The target is the major sperm protein of Meloidogyne.

Target sequence: MRGRAGVQRQRSPSPLRSGFEIVEQVRASPKRLVFNAKGGYDAFILSNDSTGVKYGFKIMSTDNDFFKFTPIIGFLSASSAVKIHVLRERGPQASGDRCEILFKRVDRNMNDPVAVFAGKPVPDCILQVELVTR

Starting minibinder sequence: SEEKFEKFYDRGMKLIDAINKALAKQDAAKVSKLKKEAKKYAKDAKKEFKDEDPDDVEEVNKNRKFLEALIQ

Folding the sequences together gives this model.
């Protein structure tokens, strides 16, 4: 449910969630991966805590010359999790690298994740994972 | 062994790309086939470079470990 809640984007919450944000039940964990400039591998988990909502997901990075993700696009069924494997190729240090995971609610019988993101729809949720190079 | 190192590096990178493309197409049969190829690749790479200094074959070992994680 992205509707009017999307226009009241939370900026910086006080101790309680003081914003009026609709929270989709998807999570990414951990929210930070650390790599060597010589490259390496790591992973994060996308989790869907809902009992009845299916999502398509697509991973975008701010600078993807050095980062590869597998799977980079797919589905995240209700009450399920998907491991995203991340490979950093060797390359110079870059600051501010992160990936964004775009989520879009889909019908249970949707079976083409590429079609979900064709036409660049407005996603229902975006999560971020930092990709730190030390 | 430089020629073999480069062939194994390229083979690993091609497998990673192929798996990702097959996943995007939801081609489950091809994903299964490619995972079997990745398993063979990991075994072959371990055998080929077992006596090498890990720092000398690091890029092949990174591809191998990445593919091993994908086939878990």
């Amino acid at each position: 449910m992205r509707g009017r809640a999307g226009v009241q984007r939370q900026r910086s919450p006080s101790p309680l969630r003081s914003g009026f944000e609709i929270v989709e039940q998807v999570r990414a964990s951990p929210k930070r991966l650390v790599f060597n400039a010589k490259g390496g591998y790591d992973a994060f988990i996308l989790s869907n805590d809902s009992t009845g909502v299916k999502y398509g997901f697509k991973i975008m990075s701010t600078d993807n010359d050095f980062f590869k993700f597998t799977p980079i696009i797919g589905f995240l069924s209700a009450s399920s999790a998907v491991k995203i494997h991340v490979l950093r190729e060797r390359g110079p240090q870059a600051s501010g690298d992160r990936c964004e995971i775009l989520f879009k609610r889909v019908d249970r019988n949707m079976n083409d994740p590429v079609a979900v993101f064709a036409g660049k729809p407005v996603p229902d949720c975006i999560l971020q994972v930092e990709l730190v190079t030390r | 062994s430089e020629e073999k190192f480069e062939k194994f590096y390229d083979r690993g990178m091609k497998l990673i790309d192929a798996i990702n493309k097959a996943l995007a197409k939801q081609d489950a049969a091809k994903v299964s086939k490619l995972k079997k190829e990745a398993k063979k690749y990991a075994k072959d790479a371990k055998k080929e470079f077992k006596d090498e200094d890990p720092d000398d074959v690091e890029e092949v070992n990174k591809n191998r470990k990445f593919l091993e994680a994908l086939i878990q």

All structures and mutational effects described here are computational predictions, not measurements.

The first round mutates Leu70, in the binder's third helix, to His. The starting design has no reliable placement on the target, so the leucine has no assignable partners. Versus the start, the variant is probably the weaker binder. Its placement is also uncertain, leaving no contacts to explain the difference.

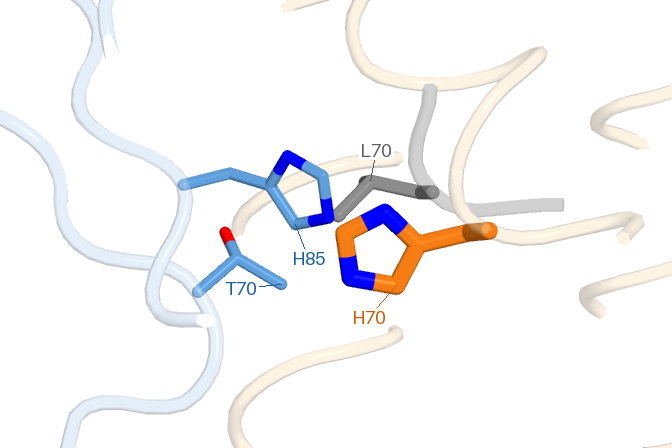
Leu70 to His near target Thr70 and His85, with the old side chain gray, the new one orange and target residues blue. Throughout, dashed lines are the polar contacts of just the one model drawn; a bond that most other predictions lack is treated as absent in the text.

The next round takes the binder's Gln26, a loop residue likewise without defined partners, to Trp. The variant is predicted to hold the target more loosely than the start, which remains the current lead. The added aromatic surface does not settle the binding mode.

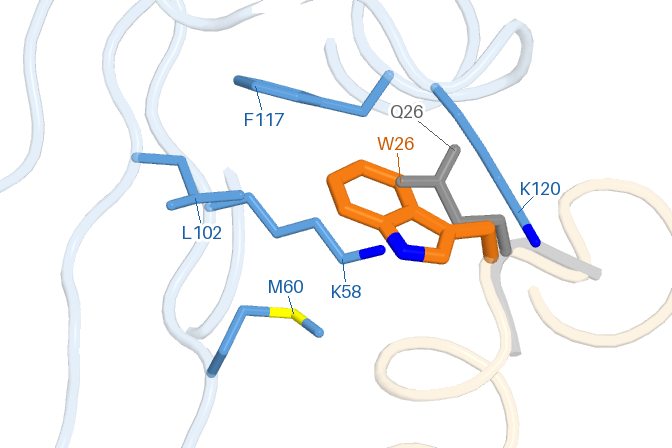
Gln26 to Trp near target Lys58, Met60 and Phe117, with the old binder overlaid on the new pose.

Phe66 to Glu replaces an aromatic ring on the third helix, its contacts also unresolved, with an acid. The mutation is expected to impair binding. Loss of hydrophobic surface may be responsible, but neither design is placed well enough to tell.

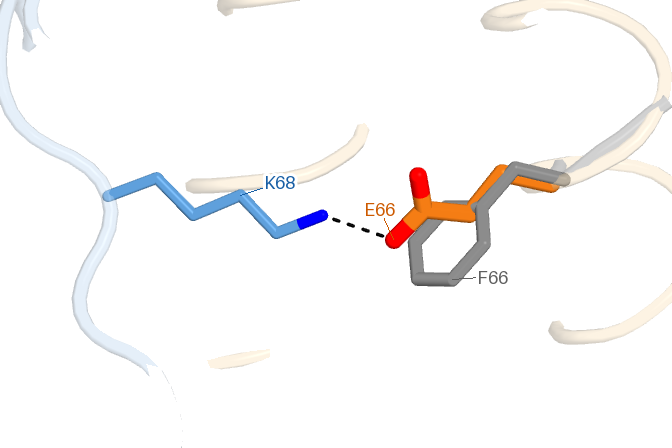
Phe66 to Glu near target Lys68, with the old binder overlaid on the new pose.

Leu70, still without defined partners, is next mutated to Ile. Predicted affinity stands above that of the current lead, and the mutation is carried forward. The binder now adopts a credible pose, with Ile70 resting against target Thr70 and His85. Since leucine and isoleucine are isomers, the benefit probably comes from shape, with branching nearer the backbone suiting this strand surface.

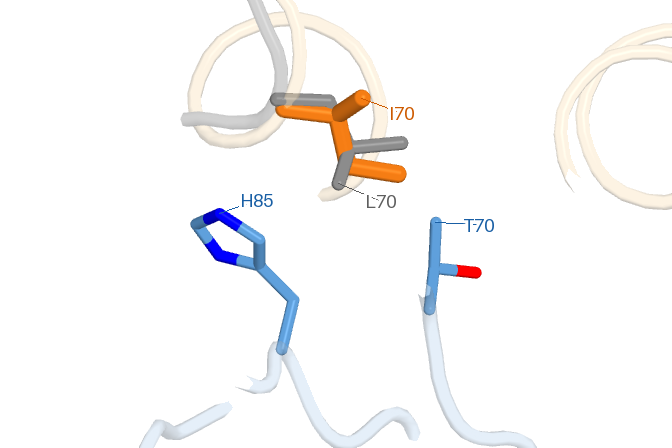
Leu70 to Ile beside target Thr70 and His85.

Glu59 to Met alters a third-helix residue that only grazes target Lys38 and Arg90. Versus the current lead, this variant is probably the weaker binder. Met59 hardly reaches target Glu89 and Arg90, and although packing appears elsewhere, binder Lys62 loses its hydrogen bond to the backbone of target Lys38. The methionine may offer too little to offset that loss and the removal of a charge near basic residues.

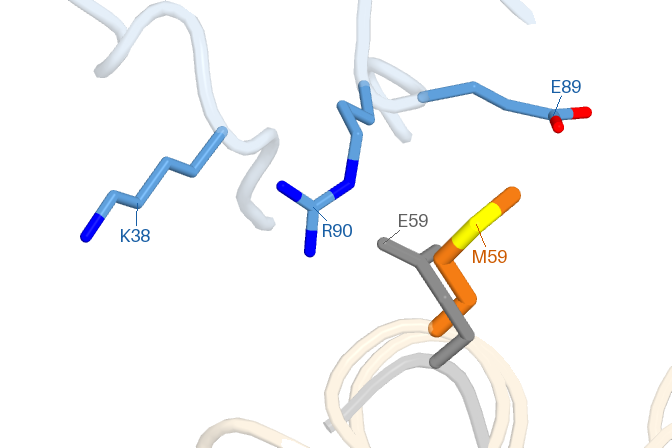
Glu59 to Met beside target Lys38, Glu89 and Arg90.

Ala69 to Gly removes a third-helix methyl group in marginal contact with target His85. The binder is then modelled as holding on more loosely than the current lead. Gly69 merely brushes target Tyr41 and His85, while binder Phe66 gains packing with that tyrosine. Glycine's low helix propensity is a likelier cause than any lost contact.

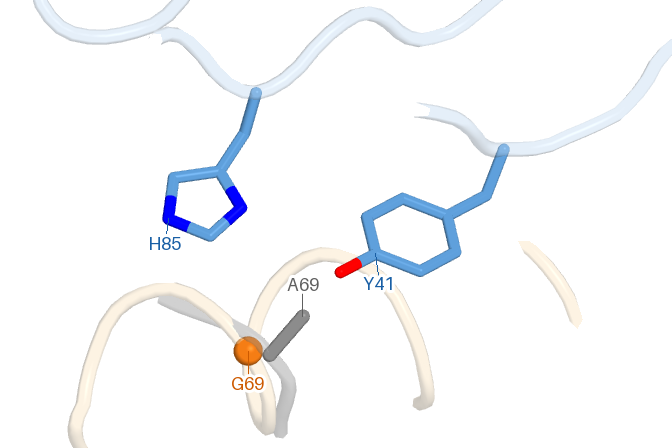
Ala69 to Gly beside target Tyr41 and His85.

Ala24 to Phe enlarges a first-helix residue that lightly touches target Ile73, Pro113 and Val114. This is predicted to impair binding severely. The binder no longer has a dependable pose, suggesting that a space adequate for a methyl group cannot take a ring.

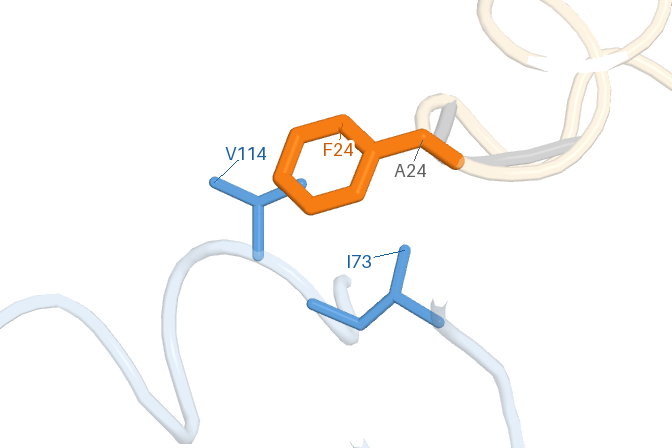
Ala24 to Phe, superposed on the earlier pose near target Ile73 and Val114.

The following round pairs Asn20 to Leu with Glu58 to Gln. From the first helix, Asn20 hydrogen-bonds to target Thr70 and to the backbone of target Phe69 and Ile72, also packing against that threonine and isoleucine. From the third, Glu58 forms salt bridges with target Lys38 and Arg90. Computed affinity falls far below that of the current lead, and the pose becomes uncertain. Leucine cannot make the hydrogen bonds, nor glutamine the salt bridges, so either mutation or both could be responsible.

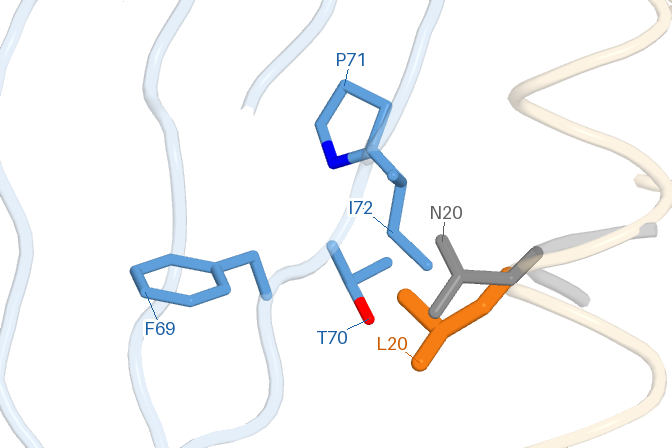
Asn20 to Leu, superposed on the earlier pose near target Phe69, Thr70, Pro71 and Ile72.

Asn20 to Arg changes the same hydrogen-bonding residue alone. Versus the current lead, the variant is probably much the weaker binder. It cannot be placed reliably, perhaps because arginine, though rich in donors, is too long and lacks the amide's acceptor oxygen.

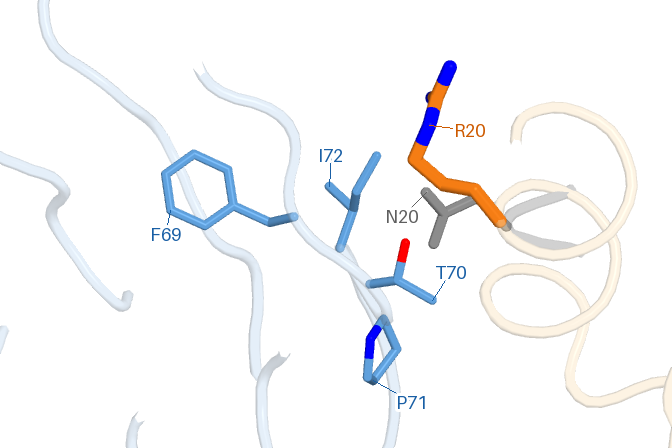
Asn20 to Arg, superposed on the earlier pose near target Phe69 through Ile72.

Tyr9 to His and Glu58 to Asp are introduced together. Tyr9, on the first helix, hydrogen-bonds to target Glu89, while Glu58 pairs with target Lys38 and Arg90. The variant is predicted to hold on more tightly than the current lead, and both mutations are kept. Each shorter side chain makes only faint contact with the former partners, so the contacts do not explain the gain, and neither mutation can be credited alone. The salt bridges from position 58 do, however, appear dispensable.

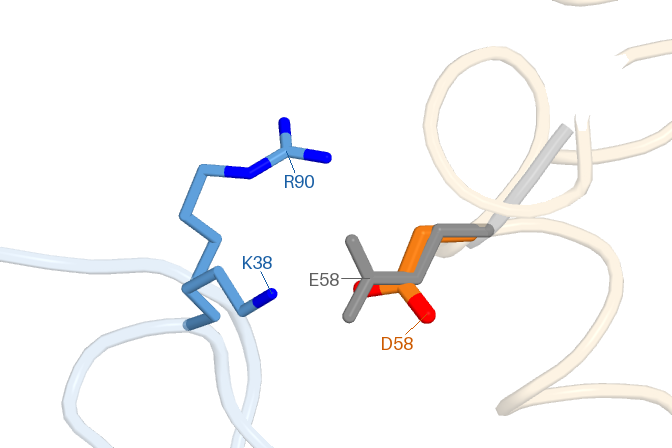
Glu58 to Asp beside target Lys38 and Arg90.

Phe66 to Trp enlarges a ring that now lies against target Thr70, His85, Val86 and Leu87. The mutation is expected to weaken binding greatly. No trustworthy pose remains, which suggests that this patch accommodates a phenyl ring but not the broader indole.

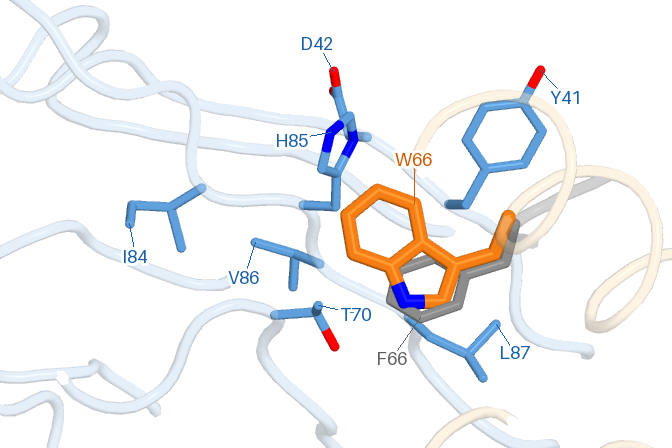
Phe66 to Trp, superposed on the earlier pose near target Tyr41, Thr70, His85, Val86 and Leu87.

Ala69 to Gly recurs in the updated lead, where the alanine still just reaches target His85. Predicted affinity stands far below that of the current lead. Gly69 again skims target Tyr41 and His85. A less stable helix remains plausible, though the contacts do not account for the larger penalty.

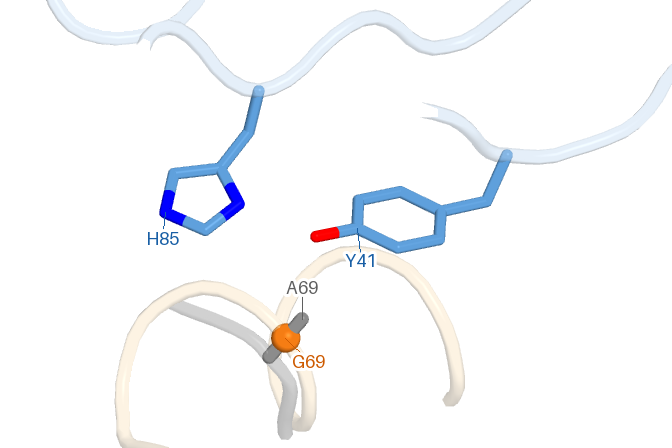
Ala69 to Gly near target Tyr41 and His85.

Asn20 to Val replaces the amide bonded to target Phe69, Thr70 and Ile72 with a compact hydrocarbon. This variant is probably a far weaker binder than the current lead. Its pose is unresolved, implying that roughly similar size cannot substitute for hydrogen bonding.

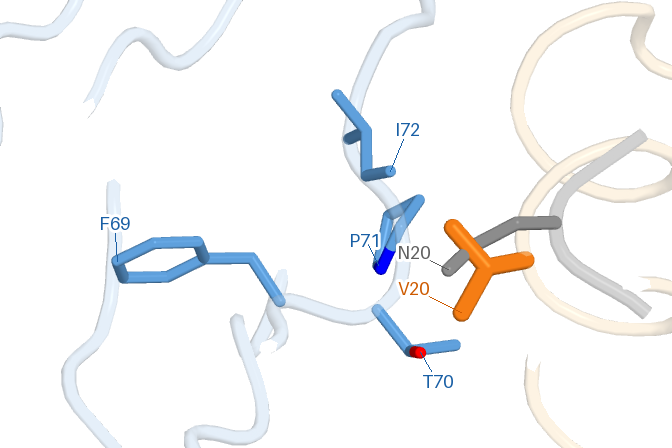
Asn20 to Val, superposed on the earlier pose near target Phe69 through Ile72.

Asn20 to Gln keeps the amide that makes those bonds but extends it by one methylene. The binder is predicted to hold on far more loosely than the current lead. Again no clear pose emerges, so the reach of the amide seems to matter along with its chemistry.

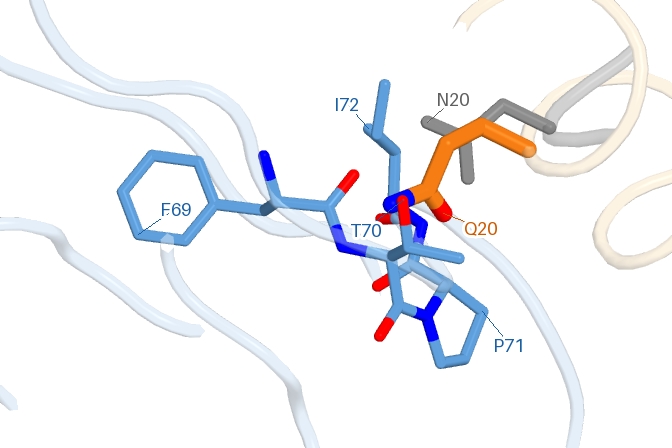
Asn20 to Gln, superposed on the earlier pose near target Phe69 through Ile72.

Asn63 to Ile alters a third-helix residue in slight contact with target Leu87. The mutation improves predicted binding and is retained. Ile63 still only grazes that leucine, but binder Lys62 gains a hydrogen bond to the backbone of target Gly39, and binder Phe66 trades packing with target Thr70 for target Tyr41. The benefit may be indirect, through a small reseating of the helix.

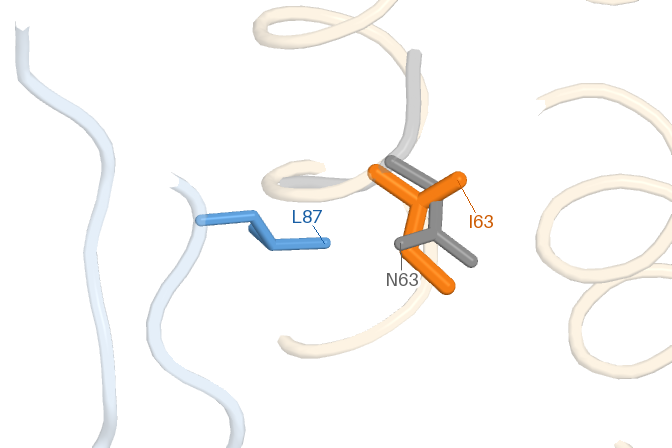
Asn63 to Ile beside target Leu87.

Glu59 to Met returns in a lead where the glutamate both packs against target Arg90 and forms a salt bridge with it. Computed affinity stands above that of the current lead, and the mutation is carried forward. Met59 now lies against target Glu89 and Arg90, although binder Lys62 again loses its bond to the backbone of target Lys38. The intervening mutations may have positioned the methionine to cover the aliphatic stems of these charged residues, which would explain the reversal.

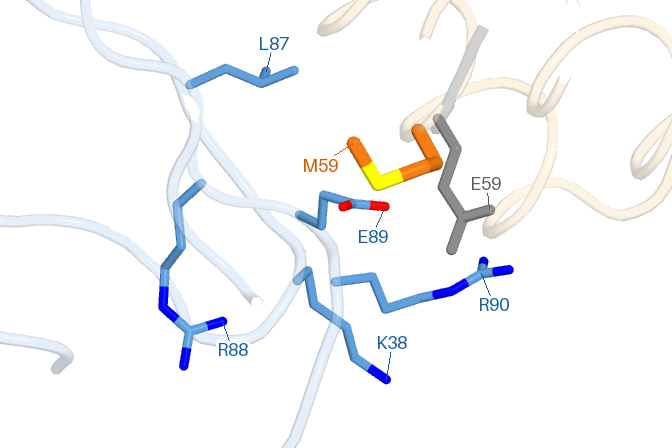
Glu59 to Met among target Lys38, Leu87, Arg88, Glu89 and Arg90.

Ile16 to Leu shifts a branch point on the first helix, where the isoleucine lightly touches target Lys68, Thr70 and Leu87. Versus the current lead, the variant is probably the weaker binder. Leu16 packs against target Lys68 and Thr70, but binder Met13 loses its packing with target Lys68 and Glu89. The local gain seems to come at a neighbor's expense.

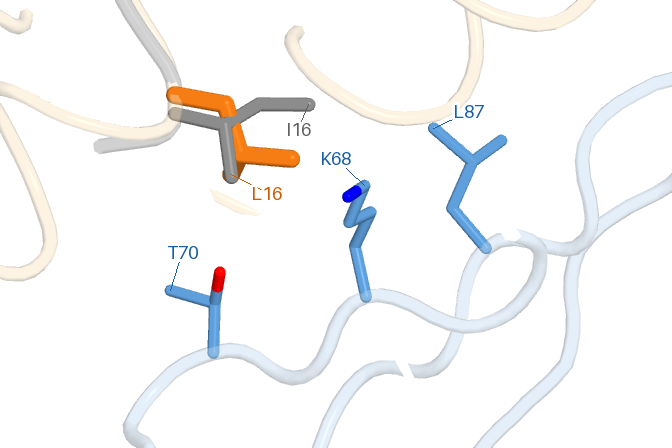
Ile16 to Leu beside target Lys68, Thr70 and Leu87.

Asn20 to His puts an imidazole in place of the amide bonded to target Phe69, Thr70 and Ile72. The binder is expected to hold on more loosely than the current lead. His20 keeps the backbone bond to target Phe69 and the packing with target Ile72, but loses the other hydrogen bonds. Contacts shift elsewhere too, with binder Leu23 leaving target Pro71. Partial mimicry of asparagine may explain why the penalty is milder than for the other replacements.

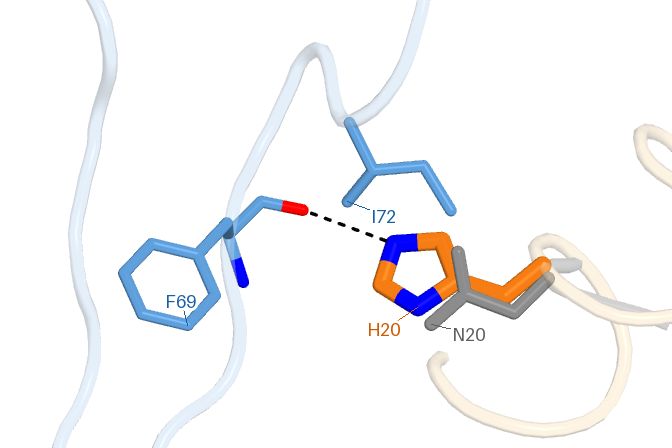
Asn20 to His near target Phe69 and Ile72, with the old binder overlaid on the new pose.

The best design combines Leu70 to Ile, Tyr9 to His, Glu58 to Asp, Asn63 to Ile and Glu59 to Met. It has a confidently modelled interface and is predicted to bind far better than the start.

Final sequence: SEEKFEKFHDRGMKLIDAINKALAKQDAAKVSKLKKEAKKYAKDAKKEFKDEDPDDVDMVNKIRKFLEAIIQ

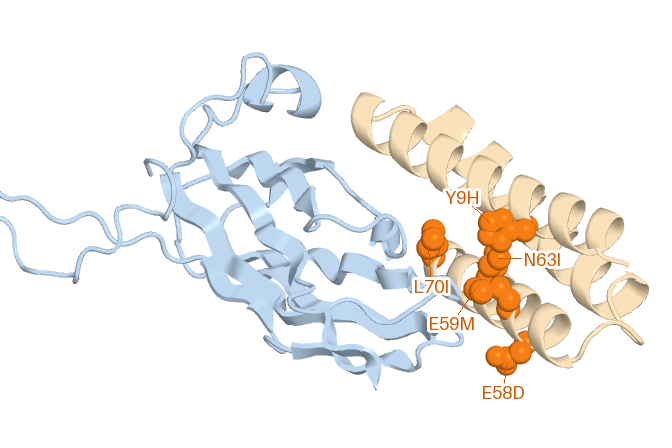
The final complex, with the target pale blue, the binder pale orange and side chains that differ from the start as orange spheres.

Against this target, the predictions favor a precise polar anchor on one helix and fitted hydrophobic packing on another. On the binder's first helix, Asn20 bonds to target Phe69, Thr70 and Ile72, and no tested replacement matches it. Around it, Met13 packs against target Lys68 and Glu89, Leu23 meets target Pro71, and His9 hydrogen-bonds to target Glu89 in the final model. On the third helix, the preference is for Phe66 over target Tyr41 and His85 through Leu87, Ile70 against target Thr70 and His85, and Ile63 near target Leu87. Methionine at binder position 59 is favored only in the background where it packs against target Glu89 and Arg90.

The predictions disfavor a bulky ring at binder position 24, an acid or a larger ring at 66, glycine at 69 and leucine at 16, as well as histidine at 70 and tryptophan at 26 in the starting design. They tolerate the loss of salt bridges from positions 58 and 59 in some backgrounds, but consistently favor keeping the short amide of Asn20.